The site on this bacterial parvulin-like PPIase poses a mixed chemical problem. Leucine, methionine and phenylalanine side chains lie among charged groups, glutamines and exposed backbone, so an antibody Fv has to cover greasy surface without leaving polar groups buried and unpaired.

Target: MPQAEARHILVEDETLCAELKSKIQNGEDFSEVAKTHSICPSSQQGGDLGKFGPGQMVQEFDSVVFSTDLNEVQGPIKTQFGYHLIEVTSRTD

Starting Fv: VH: QVQLVQSGAEVKKPGASVKVSCKASGYDIDDYAYHWVRQAPGQGLEWMGRIMAYRSVTKYAPRLQDRVTMTRDTSTSTVYMELSSLRSEDTAVYYCARGAILYGPVEEYWGQGTTVTVSS VL: DVVMTQSPLSLPVTLGQPASISCKSSQSLDSEDLAATLNWFQQRPGQSPRRLIYEDSKRDSGVPDRFSGSGSGTDFTLKISRVEAEDVGVYYCMQDSVNLVTFGQGTRLEIK

All structures and binding outcomes here are computed from modeled complexes, with nothing measured. Numbering is sequential along each chain. Binder residues are labeled heavy or light, and all others belong to the target.

## Variant 1

If heavy Y54N + heavy R55Y + heavy L102I is applied, predicted binding falls sharply. In the starting baseline, heavy Y54 lies against I39, C40, P41, S43 and Q44, and heavy R55 hydrogen-bonds to the K35 and S38 backbone. Heavy L102 sits among H8, L49, M57 and F61. The variant cannot be placed reliably, so the damage cannot be traced to one mutation.

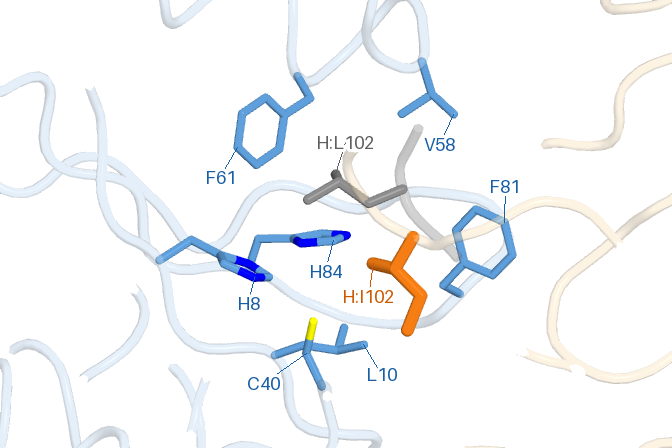
Heavy L102I near target H8, V58 and F61, with the old side chain gray, the new one orange and target residues blue. In every panel, a dashed line is a polar contact in that particular model; the description keeps to bonds found in a majority of the models.

## Variant 2

The heavy Y103R + light A35R + light S57T variant is predicted to engage the target less strongly than the baseline. Heavy R103 trades packing against M57 for a hydrogen bond to the L49 backbone. Light R35 stays against K78, and light 57 has no stable contact either way. Heavy I101 gains F81, but heavy L102 loses M57 and heavy P105 loses Q56. Thinner coverage of the hydrophobic M57 may contribute.

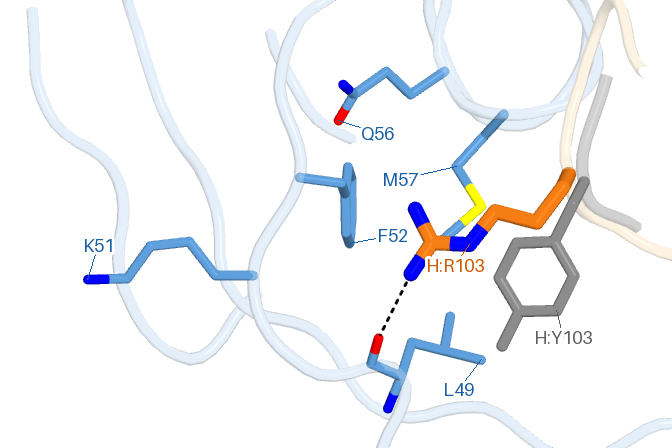
Heavy Y103R beside target L49, Q56 and M57.

## Variant 3

In brief, the prediction for heavy V57N + light D96G is much worse. Heavy V57 rests on E12 and I39 in the baseline, while light D96 only grazes Q80. No dependable pose emerges for the variant. Asparagine may suit the I39 surface poorly, or glycine may loosen CDR-L3.

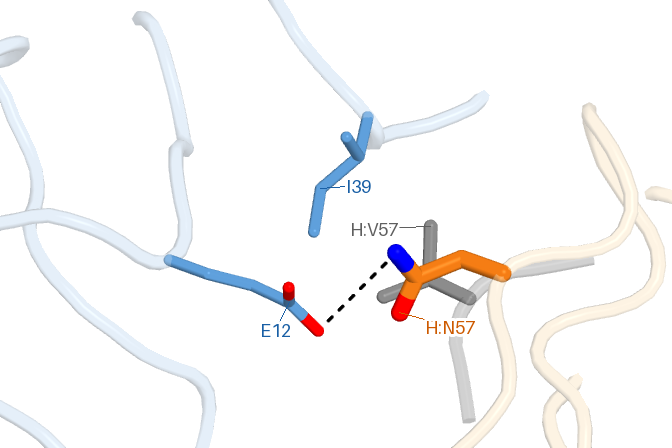
Heavy V57N beside target E12 and I39.

## Variant 4

With heavy V57F + heavy P105A, predicted binding stays about level. Heavy F57 covers E12 and I39 as valine does, suggesting room for a larger nonpolar group. Heavy A105 gives up Q56, and contacts with S43, Q59 and Q80 slip elsewhere. Neither mutation is kept.

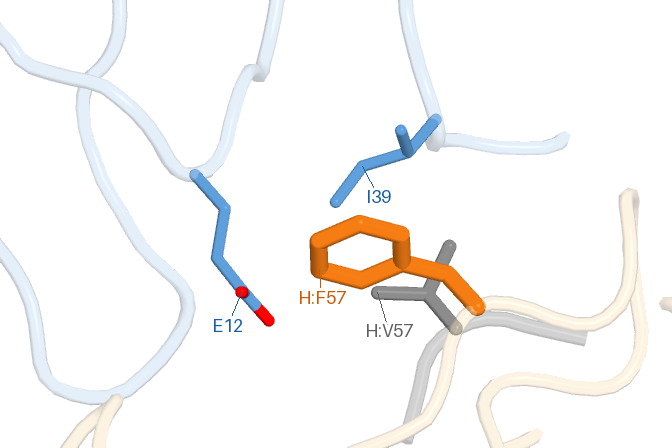
Heavy V57F beside target E12 and I39.

## Variant 5

The heavy R50S + heavy Y54S + light S97N variant is expected to bind far less strongly than the baseline, and its placement is uncertain. Heavy R50 and light S97 only brush the target near Q80, whereas heavy Y54 packs broadly and hydrogen-bonds to S43. Losing that ring is a plausible cause, shared with variant 1 but isolated in neither.

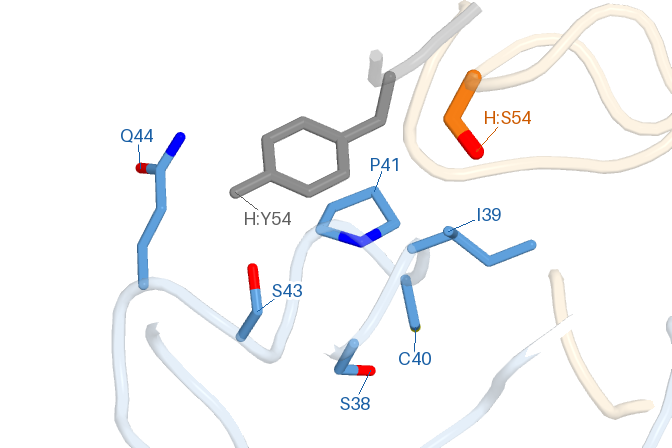
Heavy Y54S near target I39, C40, P41, S43 and Q44.

## Variant 6

In a word, the prediction for heavy Y103F + heavy G104L is better. Heavy F103, lacking the hydroxyl, reaches L49 as well as M57. Heavy L104 retains the backbone hydrogen bond with Q56 and adds a side chain against M57 and V58, although heavy P105 loses Q56. Fuller burial of this nonpolar patch probably explains the gain. The pair enters the baseline.

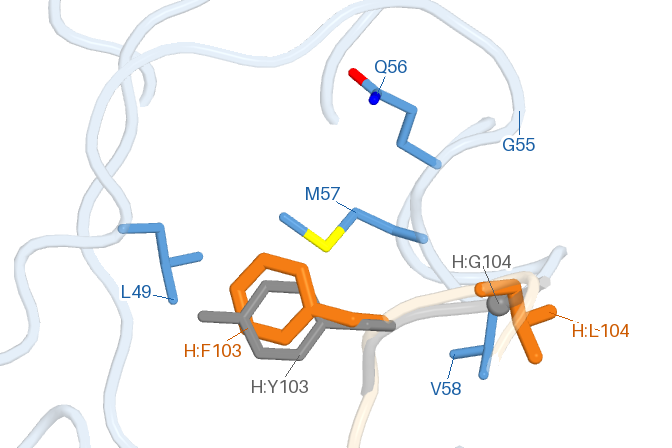
Heavy G104L and heavy Y103F near target L49, Q56, M57 and V58.

## Variant 7

If heavy R55Y + light L34Y is applied, computed binding drops steeply. Baseline heavy R55 hydrogen-bonds to the backbone of K35, T36 and S38, while light L34 skims K78. The variant has no trustworthy pose. A rigid tyrosine probably cannot reach those backbone groups as arginine does, though added light-chain bulk could also interfere.

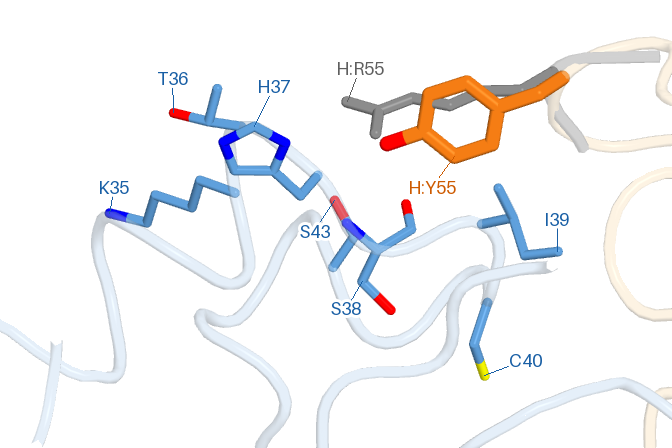
Heavy R55Y, laid onto the baseline pose, near target K35, T36 and S38.

## Variant 8

The heavy M52F + heavy R55K + heavy F103R variant is modeled as binding more strongly than the baseline. Heavy F52 spans I39 and F81, where the baseline methionine reaches only I39. Heavy K55 keeps just the S38 backbone bond. Heavy R103 hydrogen-bonds to the L49 backbone and, unlike in variant 2, also lies against M57. Light E32 loses its bond to K78.

The new aromatic contact may outweigh the lost bonds, but no mutation can take sole credit. All three carry forward.

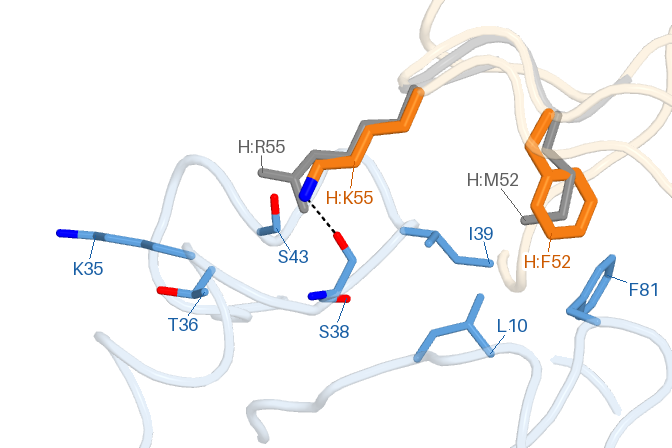
Heavy R55K and heavy M52F near target S38, I39 and F81.

## Variant 9

Summed up, heavy R103Q + light A35L + light E55M is predicted to be far worse. Heavy Q103 keeps M57 but drops the L49 bond. Light M55 loses the glutamate's packing against V58 and Q59 and its bond to the Q59 backbone. The backbone bond from heavy L102 to V58 and the salt bridge from heavy K59 to E12 also go. Light L35 spreads from K78 onto E60 and T79, and new bonds form nearby, apparently without compensating.

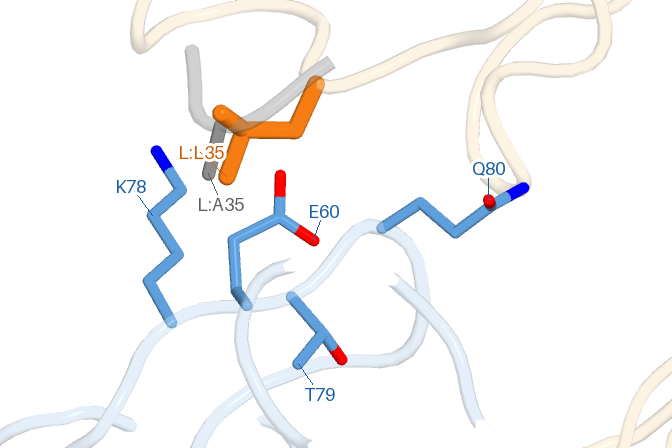
Light A35L near target E60, K78 and T79.

## Variant 10

Applying heavy L102P + light A35R lowers predicted binding. Heavy P102 keeps H8 and a modeled backbone bond with V58, but shifts from L49, M57 and F61 toward C40, F81 and H84. Light R35 adds a salt bridge with E60, and further contacts appear elsewhere. These gains do not explain the decline, which may reflect the loss of leucine's fit or a cost of bulk at light 35.

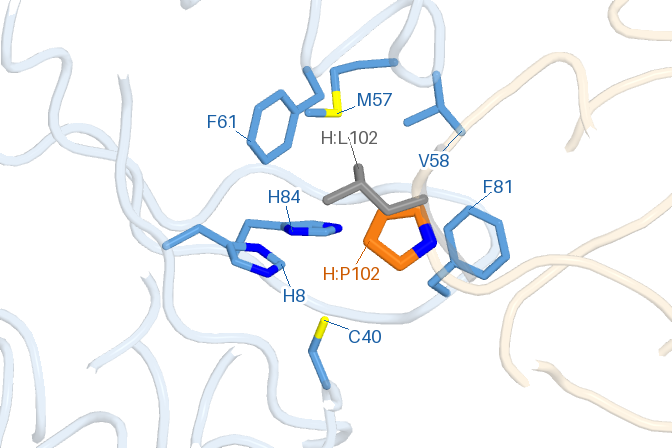
Heavy L102P among target H8, C40, M57, F61, F81 and H84.

## Variant 11

The heavy L104V + light D33S variant is predicted to bind about as strongly as the baseline. Heavy V104 preserves the Q56 backbone bond and the packing against M57 and V58. Light S33 bonds to K78 through its backbone, as aspartate does, so side-chain identity may matter little there. The baseline stands.

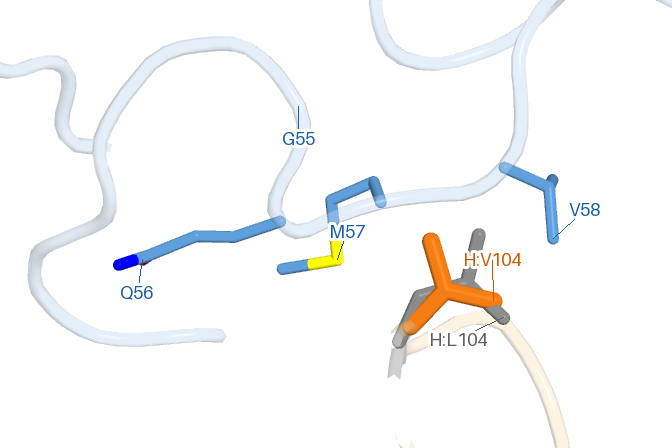
Heavy L104V beside target Q56, M57 and V58.

## Variant 12

The one-word forecast for heavy A33L + light V98A is better. Heavy L33 reaches F81, where alanine makes no lasting contact. Light A98 withdraws from F81 but stays on Q80. Heavy I101 also gains F81 and heavy F52 gains L10, while heavy Y54 loses I39. The heavy chain seems to enclose the F81 ring more fully, and both mutations join the baseline.

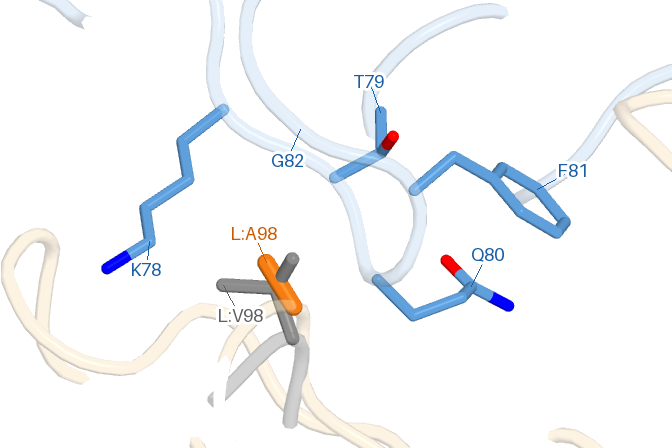
Light V98A near target Q80, F81 and G82.

## Variant 13

If heavy L104N + light T37I is applied, expected binding stays roughly flat. Heavy N104 holds the Q56 backbone bond and V58 contact but leaves M57. Light I37 turns a glancing contact with Q80 into packing, while heavy F52 loses L10. These small changes may cancel, and the baseline is unchanged.

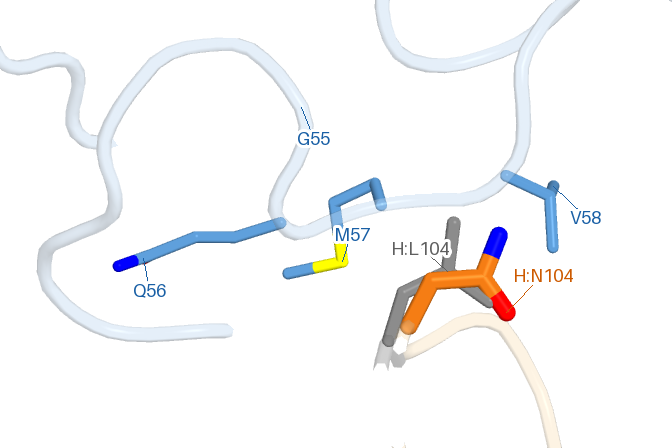
Heavy L104N beside target Q56, M57 and V58.

## Variant 14

The heavy F52L + heavy K55T variant is computed to bind less strongly than the baseline. Heavy L52 retains I39 but not L10 or F81. Heavy T55 leans on I39 instead of bonding to the S38 backbone. Both replacements seem to lack reach, and a new bond from heavy Y54 to Q44 does not make up the difference.

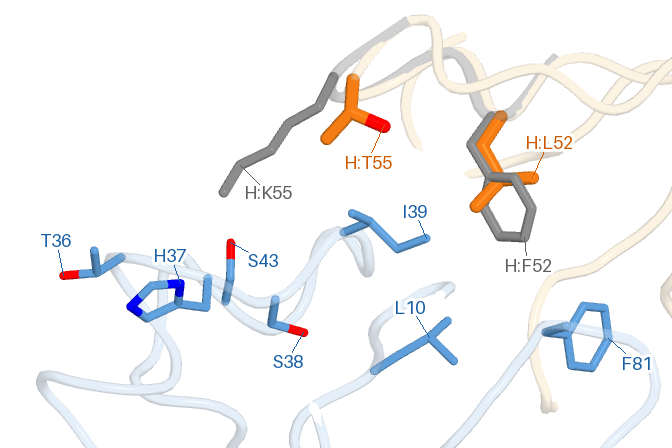
Heavy K55T and heavy F52L near target L10, S38, I39 and F81.

## Variant 15

In short, heavy L102Y + light N99Q is predicted to be much worse. Heavy Y102 keeps H8, L49, M57 and the V58 bond but exchanges F61 for C40, and heavy I101 loses F81. Light 99, previously out of contact, now grazes K78. The contacts hardly account for so large a drop, though a bulky, polar-tipped ring may fit this pocket poorly.

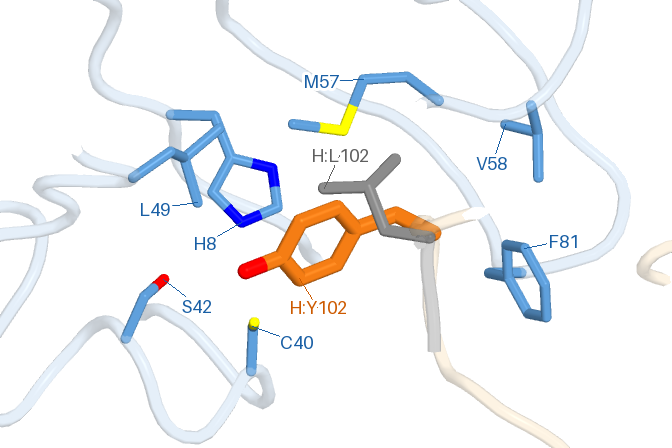
Heavy L102Y among target H8, C40, L49 and M57.

## Variant 16

With heavy F52G + heavy K55Q, predicted binding goes down sharply. Heavy G52 has no side chain to cover L10, I39 and F81. Heavy Y54 loses C40 and P41, although heavy A53 picks up the latter. Because heavy Q55 preserves the S38 backbone bond, the missing phenyl ring is the likelier cause.

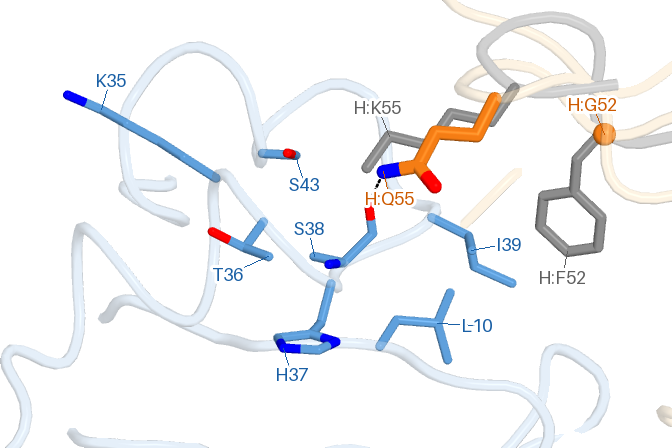
Heavy K55Q and heavy F52G near target L10, S38, I39 and F81.

## The final baseline

The best design is variant 12, predicted to bind far better than the start, with a confidently modeled interface. It carries heavy A33L + heavy M52F + heavy R55K + heavy Y103R + heavy G104L + light V98A.

Final Fv: VH: QVQLVQSGAEVKKPGASVKVSCKASGYDIDDYLYHWVRQAPGQGLEWMGRIFAYKSVTKYAPRLQDRVTMTRDTSTSTVYMELSSLRSEDTAVYYCARGAILRLPVEEYWGQGTTVTVSS VL: DVVMTQSPLSLPVTLGQPASISCKSSQSLDSEDLAATLNWFQQRPGQSPRRLIYEDSKRDSGVPDRFSGSGSGTDFTLKISRVEAEDVGVYYCMQDSANLVTFGQGTRLEIK

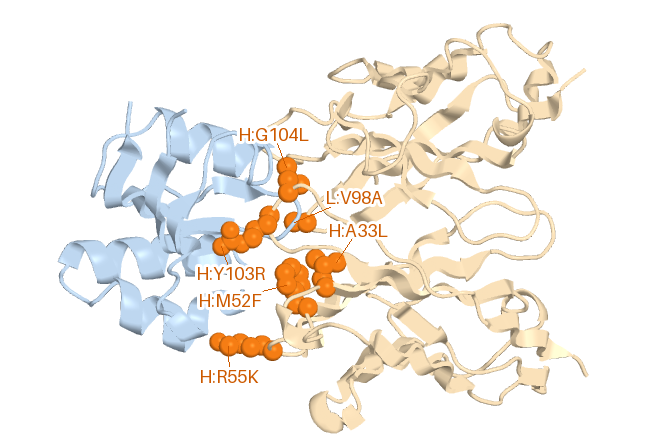
The final complex, with the target pale blue, the binder pale orange and side chains that differ from the start as orange spheres.

## What the target wants

Because mutations always come in groups, preferences at single positions are inferences. The predictions favor fitted hydrophobic packing: leucine at heavy 102 among H8, L49, M57 and F61, and phenylalanine at heavy 52 across L10, I39 and F81. They also favor leucine at heavy 33 against F81, paired with alanine at light 98.

Around this core, they favor tyrosine at heavy 54, a long hydrogen-bond donor at heavy 55, a nonpolar side chain at heavy 57 and glutamate at light 55 for the Q59 backbone. Heavy 103 can be phenylalanine or arginine when it engages both L49 and M57. Heavy 104 tolerates leucine, valine or asparagine, each touching V58 and keeping the Q56 backbone bond.

The predictions disfavor shrinking heavy 52 or heavy 54, placing tyrosine at heavy 55, replacing heavy L102 and enlarging light 35, even where new contacts appear.